The starting design is a nanobody (VHH) of 122 residues that the model cannot place with any confidence on its target, P53 and DNA damage-regulated protein 1 from Neoptera. Every structure and outcome described here is computed, and none rests on a binding measurement.

The target sequence, which may be a single domain of the protein, is: MEISQKSIEYLTAVEKQAEEILTDKNEIIGLDQRRNDTRMGLRHLQKEKPKGKVWMASGPVLIKLSADKAETILKKDQVNTDAEINKIRSDLKVKVNRLRDLEYQSPVPGLTLQPMSGAEMSAINQVLGGHS

The starting nanobody is: EVQLVESGGGLVQPGGSLRLSCAASGFTISSYSMSWVRQAPGKGLEWIGRISSGGSTNYNPSLKSLVTISRDNSKNTLYLQMNSLRAEDTATYYCARMVFFGNYIRFFDHIWGQGTTVTVSS

Modelled complex:
């Protein structure tokens, strides 16, 4: 092995942090899509004001519910989804800062991560070398 | 009057293929998002997939490799092609018109067909 144990530990830490950042980015995208669907579904119920039961699918399963119960479920999902997005965004900021800190701690002369050019997601993708 | 009539069900052997039809009257299927849904005996309704007014398709991920949804606008008819059928695919199959389609939340019209029964048995 020509690469030192310190260099292996450094690169492993960088890769782990970058993978976590990419995972969080993808989770936010999925949650944002869910949030948009929930908002549009809620607007549909509020506009149409169906008197009876409605057929609602969340995922592959269909359920027949009163319009009031469907609205309650969607409002709760909206609150939960907003909270989860905000939590992940806060955690992501910390992880991006930690990746920047690792960049300054490189134990190998000349080994530098792609610098963050002001866009957290762009710098992350450059560090990963197209891992996604 | 708006109507949906499914046909093409029957008995097939495991591993077989079957194409179901849904004839629509009283509206133009290409103006709506249309879905296939199934119900196995004693089970709840399961969404299979849909075709949008523009022709884009979306499928239940667990069924994606086994099914294909298409339509013939000149016949006002929706199709479900099923391949590699197994005993667990035994169900009554319905077509339905959708009123809202999102990736996570979907609403269906009250207008459904009466269904066509598929039995997969050796």
């Amino acid at each position: 092995m020509e690469i030192s144990q310190k260099s292996i530990e450094y690169l492993t830490a960088v890769e782990k942090q970058a993978e976590e950042i990419l995972t969080d980015k993808n989770e936010i995208i999925g949650l944002d899509q869910r949030r948009n669907d929930t908002r549009m579904g809620l607007r549909h119920l509020q506009k149409e004001k169906p008197k009876g039961k409605v057929w609602m699918a969340s995922g592959p399963v269909l359920i027949k519910l009163s319009a009031d119960k469907a609205e309650t479920i969607l409002k709760k999902d909206q609150v939960n989804t907003d909270a989860e997005i905000n939590k992940i965004r806060s955690d992501l900021k910390v992880k991006v800062n930690r990746l920047r800190d690792l960049e300054y701690q490189s134990p190998v002369p000349g080994l530098t991560l792609q610098p963050m050019s002001g866009a957290e997601m762009s710098a992350i993708n450059q560090v990963l070398g197209g891992h996604s | 009057e708006v109507q949906l009539v499914e046909s093409g069900g029957g008995l097939v052997q495991p591993g077989g293929s079957l194409r179901l039809s849904c004839a629509a009257s009283g509206f133009t299927i290409s103006s709506y998002s249309m879905s296939w849904v199934r119900q196995a005996p004693g089970k709840g309704l399961e969404w299979i997939g849909r075709i949008s007014s523009g022709g884009s398709t979306n499928y239940n991920p667990s069924l994606k490799s086994l099914v294909t949804i298409s339509r013939d606008n000149s016949k006002n008819t929706l199709y479900l092609q099923m391949n590699s059928l197994r005993a667990e695919d035994t169900a009554t199959y319905y077509c339905a018109r959708m009123v809202f389609f999102g990736n996570y939340i979907r609403f269906f019209d009250h207008i459904w067909g009466q269904g066509t029964t598929v039995t997969v048995s050796s």

Residues are numbered sequentially along each chain, without an antibody numbering scheme.

## Mutant 1: Y104G

Y104G removes a tyrosine side chain from CDR3, the binder's third hypervariable loop. With the starting placement uncertain, the tyrosine has no known partners. Predicted affinity falls, and the starting design is retained. The mutant is not reliably placed either, so contacts cannot explain the loss.

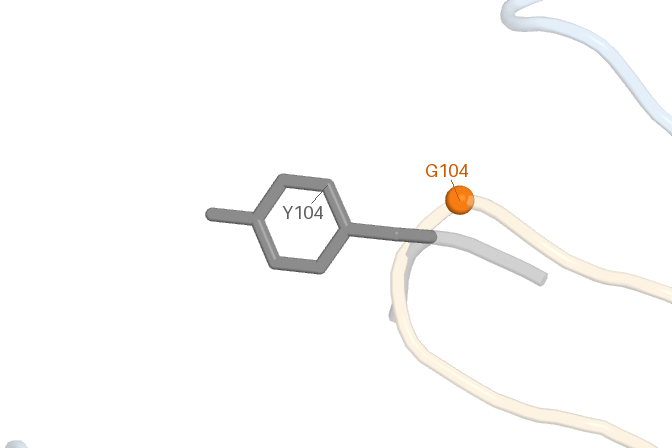
Y104G, with the old binder laid onto the new pose, the old side chain gray and the new residue orange; target residues, blue in close-ups, are too distant to be drawn here. Here and below, any dashes link polar atoms that lie close in one sampled model; the description keeps to bonds found in a majority of the models.

## Mutant 2: N103P

N103P puts proline, which restricts the backbone, in place of the neighboring CDR3 asparagine, whose contacts are likewise unknown. Computed binding stays about level, and the change is not kept. The binder still has no dependable position from which to interpret the result.

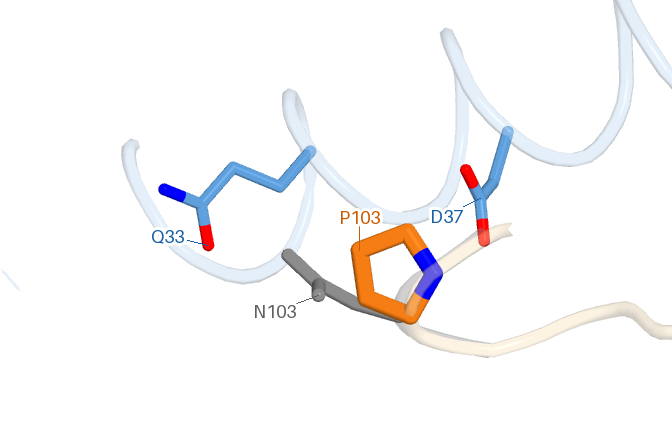
N103P, shown with target residues Q33 and D37.

## Mutant 3: H110E

Further along CDR3, H110E exchanges a histidine with no assignable partners for a negatively charged glutamate. The predicted effect is positive, and this mutant becomes the best design so far. The binder now adopts a credible pose, with E110 lying against target K64 and forming a salt bridge to it. This charge pairing plausibly helps fix the loop on the target.

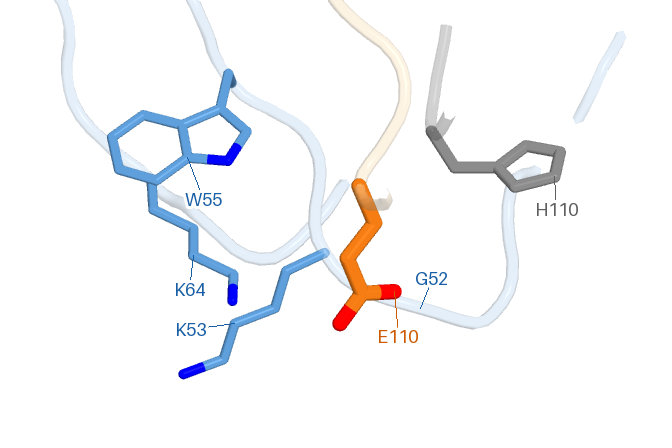
H110E among target residues G52, K53, W55 and K64.

## Mutant 4: Y104F

With E110 carried forward, Y104F removes the hydroxyl from a tyrosine that rests on Q33, R34 and D37 of a target helix and hydrogen-bonds to D37 through its backbone. Predicted affinity is essentially unchanged, so tyrosine stays. Phenylalanine makes the same contacts, which suggests that the hydroxyl adds little.

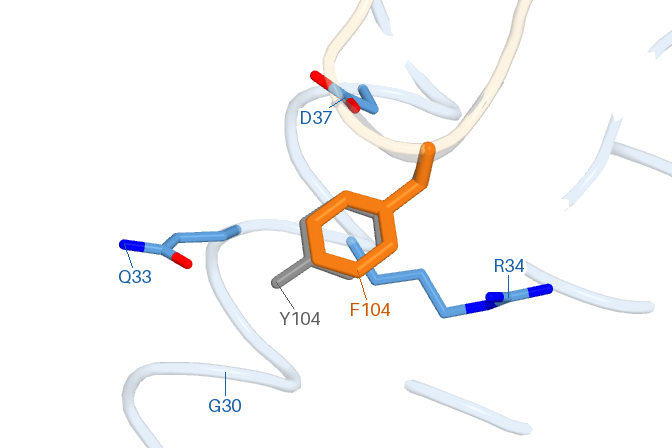
Y104F beside target residues G30, Q33, R34 and D37.

## Mutant 5: R106L

R106L substitutes leucine for a CDR3 arginine that touches A57, in a target strand, and shares a backbone-to-backbone hydrogen bond with it. By the model, the mutant is less likely to bind, and it is set aside. No reliable pose remains. Leucine could in principle make the same backbone bond, so arginine's length or charge may matter.

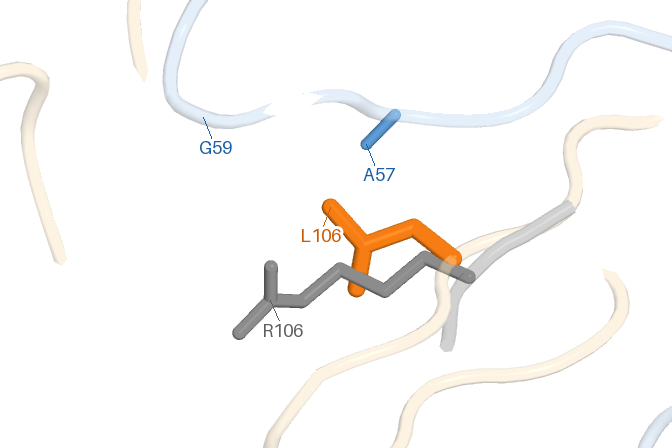
R106L with target residues A57 and G59.

## Mutant 6: Y104E

Y104E places a carboxylate where the binder's aromatic ring meets target Q33, R34 and D37. Computed binding goes down, and Y104 is retained. The model can no longer settle on a placement. Glutamate might have paired with R34, but it lacks the ring's broad surface and may also be repelled by D37.

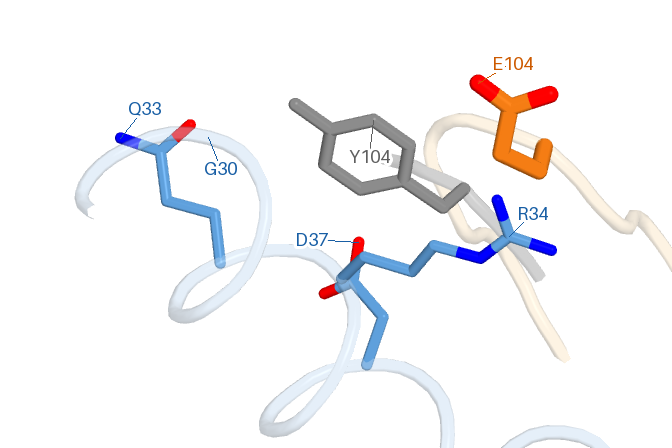
Y104E near G30, Q33, R34 and D37 of the target.

## Mutant 7: F108V

F108V shrinks a CDR3 phenylalanine that lies against target W55 and L62 and pairs with the backbone of W55. The predicted effect is negative, and the change is dropped. The binder's position becomes uncertain, perhaps because valine is too short to cover this hydrophobic patch.

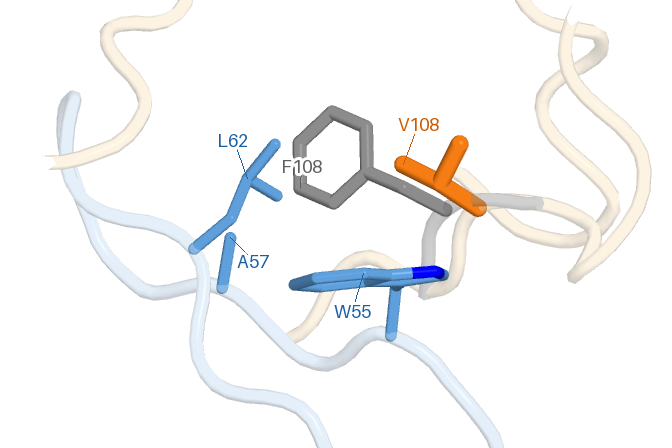
F108V with target residues W55, A57 and L62.

## Mutant 8: V99Y

Near the start of CDR3, V99Y puts a large aromatic residue in place of a valine that only grazes target H44. The mutant is about as likely to bind as before, by the model, and valine stays. Y99 reaches target P50 and V54, and its backbone hydrogen-bonds to H44. Binder E110 gains packing and a hydrogen bond with target K53, while binder V37 leaves target L62. Added contacts evidently need not improve a prediction.

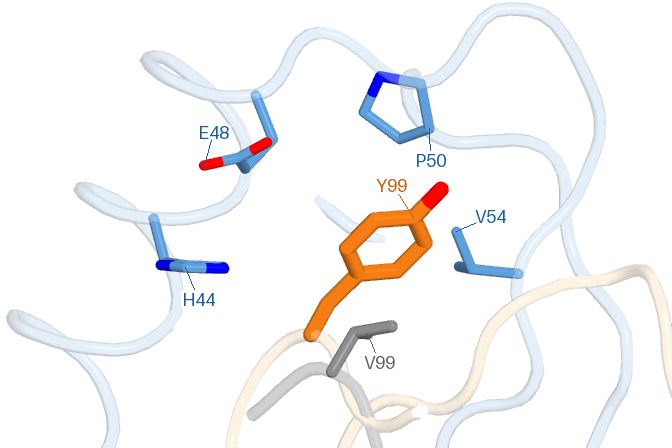
V99Y among target residues H44, E48, P50 and V54.

## Mutant 9: Y104N

Y104N sets a small, neutral amide in place of the ring lying along target Q33, R34 and D37. Predicted affinity falls, so tyrosine is kept. The binder cannot be positioned reliably. Since asparagine carries no charge, the missing ring is the simplest explanation it shares with glutamate and glycine, and one consistent with the tolerance of phenylalanine.

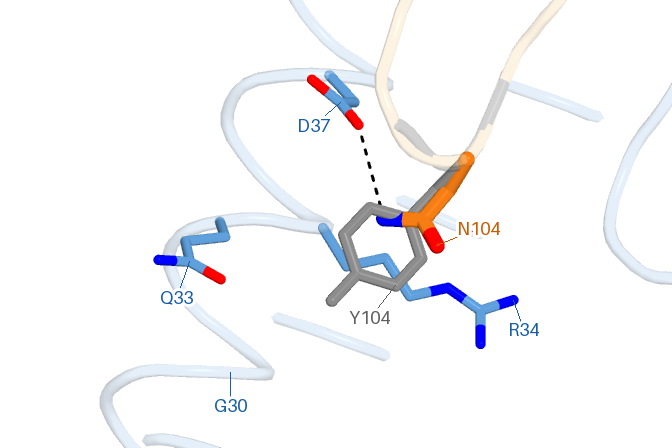
Y104N beside target residues G30, Q33, R34 and D37.

## Mutant 10: F107I

F107I introduces isoleucine at a CDR3 position where phenylalanine touches the target's helical G41, L45 and L74 and its strand residue M56. Predicted affinity rises sharply, making the design with H110E and F107I the best so far.

I107 sits against target L45 and V54. Binder E110 now also rests on target K53 and hydrogen-bonds to its backbone, while binder V37 parts from target L62. The same shifts accompany V99Y without benefit, so they are unlikely to explain the gain alone. Isoleucine, smaller and branched at its β-carbon, may fit better between helix and strand and favor the extended backbone that strand pairing requires.

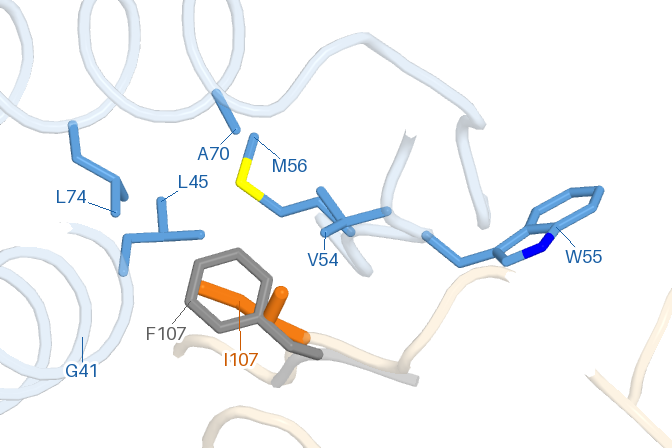
F107I surrounded by target residues G41, L45, V54, W55, M56, A70 and L74.

## Mutant 11: F108V with I107

F108V is now made beside I107, where the phenylalanine still covers target W55 and L62 and bonds to the W55 backbone. Computed binding goes down, and F108 stays.

This time the binder holds a pose. V108 keeps the backbone bond and touches L62, but no longer lies against W55. In the binder's framework, W112 leaves target L62, V37 returns to it, and L45 and W47 form backbone bonds with target L62 and P60, respectively. These additions apparently do not make up for the lost aromatic packing.

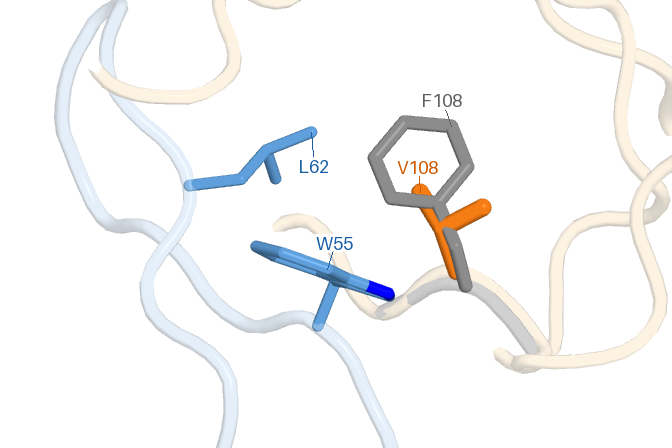
F108V in the I107 design, with target residues W55 and L62.

## Mutant 12: F108M

F108M offers a long, flexible hydrophobic chain in place of the ring spanning target W55 and L62. The predicted effect is negative, and methionine is not adopted. M108 preserves both the backbone bond and the packing with W55 but loses L62, and binder W112 separates from both residues. The phenylalanine may therefore organize a cluster that includes this framework tryptophan.

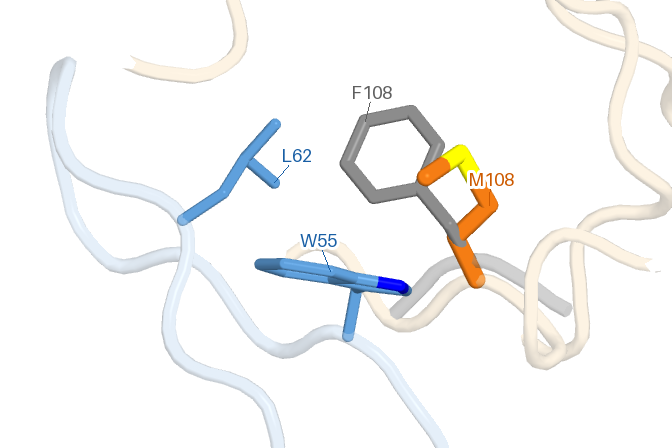
F108M next to target residues W55 and L62.

## Mutant 13: R106G

R106G removes the side chain of an arginine whose only contact in the best design so far is its backbone bond with target A57. By the model, this mutant is far less likely to bind, and arginine remains.

The A57 bond survives, but the binder shifts. Its Y104 loses contact with target Q33 and the hydrogen bond to D37, and its E110 no longer bonds to the backbone of target K53. Meanwhile, binder V37 meets target L62, and binder W47 touches and hydrogen-bonds to target P60. Glycine's flexibility may loosen the loop, disturbing contacts on either side.

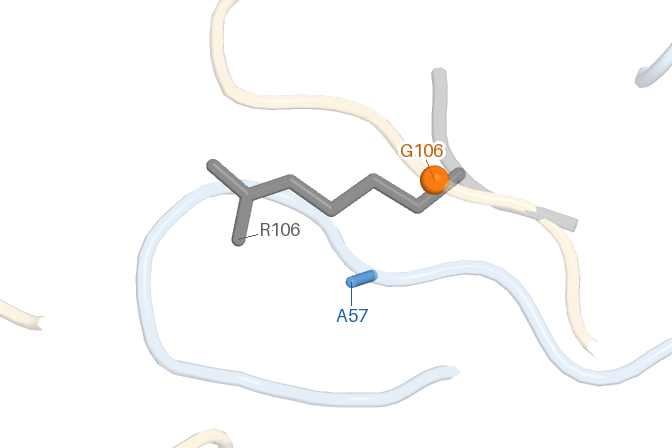
R106G with target residue A57, the old binder laid onto the new pose.

## Mutant 14: R106A

R106A trims the same arginine, paired through its backbone with target A57, to a methyl group. Predicted affinity falls, and the change is discarded. The backbone bond persists and no other contact changes, so the contacts leave the loss unexplained. The penalty is smaller than with glycine, as might be expected if alanine restrains the backbone better.

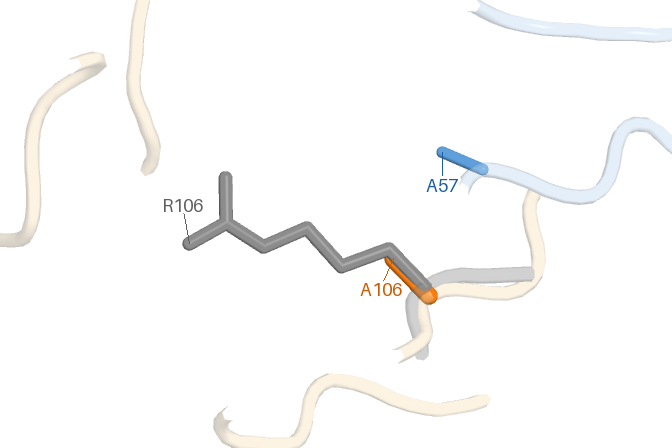
R106A beside target residue A57.

## Mutant 15: F108L

F108L exchanges the ring on target W55 and L62 for a branched aliphatic side chain. Computed binding goes down, leaving the best design so far as it is. L108 retains the backbone bond to W55 but packs against neither residue. Taken with valine and methionine, this suggests that hydrophobicity is not enough and that the patch suits a broad, flat ring.

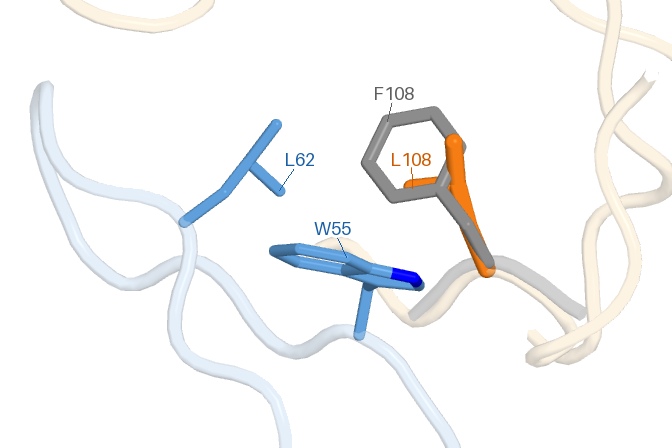
F108L with target residues W55 and L62.

## Mutant 16: E110V

E110V puts a short, nonpolar residue where glutamate touches target K53 and K64, hydrogen-bonding to the backbone of the first and forming a salt bridge with the second. The predicted effect is strongly negative, and E110 is retained. The model finds no trustworthy placement. Valine can supply neither polar interaction, which supports a role for the carboxylate as an anchor.

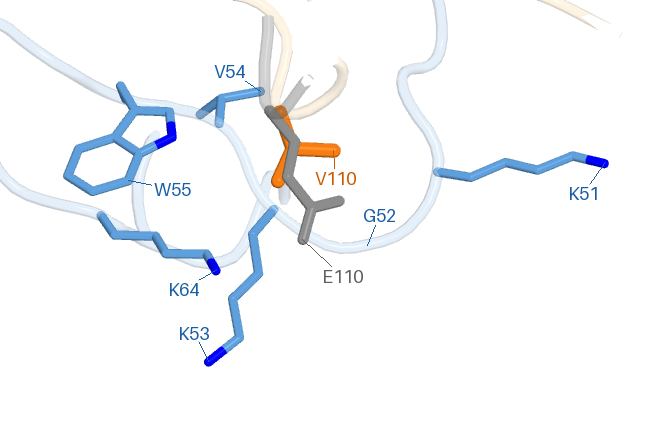
E110V among target residues K51, G52, K53, V54, W55 and K64.

## Mutant 17: F100H

F100H brings a smaller, polar ring to a CDR3 position where phenylalanine rests on M40, G41 and H44 of the target helix. Predicted affinity rises, and the change joins H110E and F107I in the best design so far.

H100 keeps those contacts and adds hydrogen bonds to target D37 and H44. Binder V99 now lies against target L45 and E48, while binder I107 gives up its contact with that leucine. Histidine probably suits this partly polar surface because it can hydrogen-bond while still packing as a flat ring.

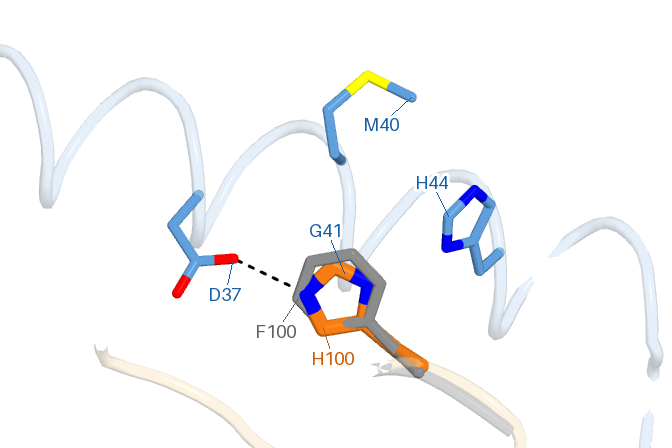
F100H with target residues D37, M40, G41 and H44.

## Mutant 18: R106F

R106F places an aromatic ring at the binder position whose backbone pairs with target A57. Computed binding goes down steeply, and the change is rejected. The binder no longer has a well-defined pose. Bulk alone thus seems unable to replace arginine, whose charge or long, flexible reach may matter in a way the contacts do not show.

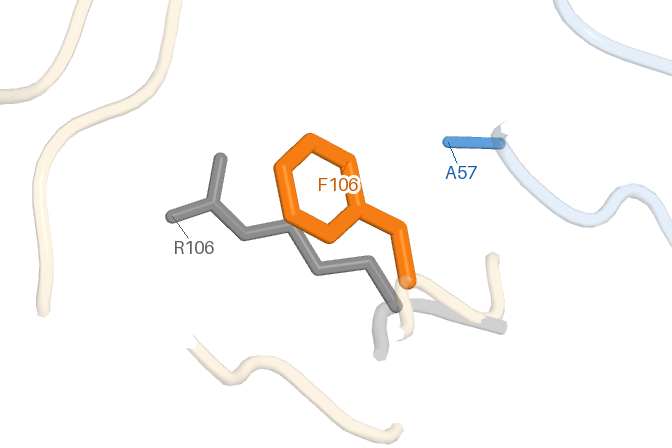
R106F near target residue A57.

## The final design and what the target favors

The best design overall is mutant 17, which carries F100H, F107I and H110E. By the model, it is far more likely to bind than the starting design, although its predicted interface is only moderately confident.

Its sequence is: EVQLVESGGGLVQPGGSLRLSCAASGFTISSYSMSWVRQAPGKGLEWIGRISSGGSTNYNPSLKSLVTISRDNSKNTLYLQMNSLRAEDTATYYCARMVHFGNYIRIFDEIWGQGTTVTVSS

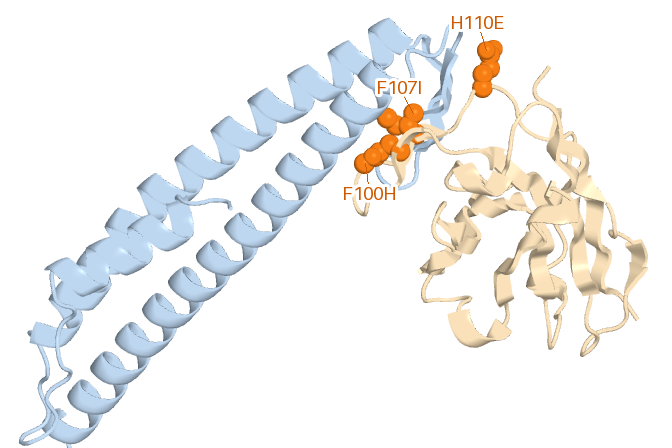
The whole final complex, with the target pale blue, the binder pale orange and the side chains changed by F100H, F107I and H110E as orange spheres.

The predictions favor a CDR3 that pairs with the target's strand while also covering the adjacent helix. Along the strand, the backbones of binder R106 and F108 bond to target A57 and W55. Position 107 does better with isoleucine, which rests on target V54, than with phenylalanine. Position 108 favors phenylalanine across target W55 and L62, supported by the binder's framework W112 and L45. Position 110 favors glutamate, which engages target K64 and the backbone of K53.

Along the helix, the predictions favor histidine at binder position 100, bonding to target D37 and H44, and an aromatic ring at 104, either tyrosine or phenylalanine. Target D37 also receives hydrogen bonds from the backbone of binder residues 103 to 105.

The changes to avoid, by the model, are glycine or non-aromatic polar residues at 104, aliphatic replacements at 108, and loss of the carboxylate at 110. Arginine is best kept at 106, where every replacement tried lowers predicted affinity even though its final contact is through the backbone.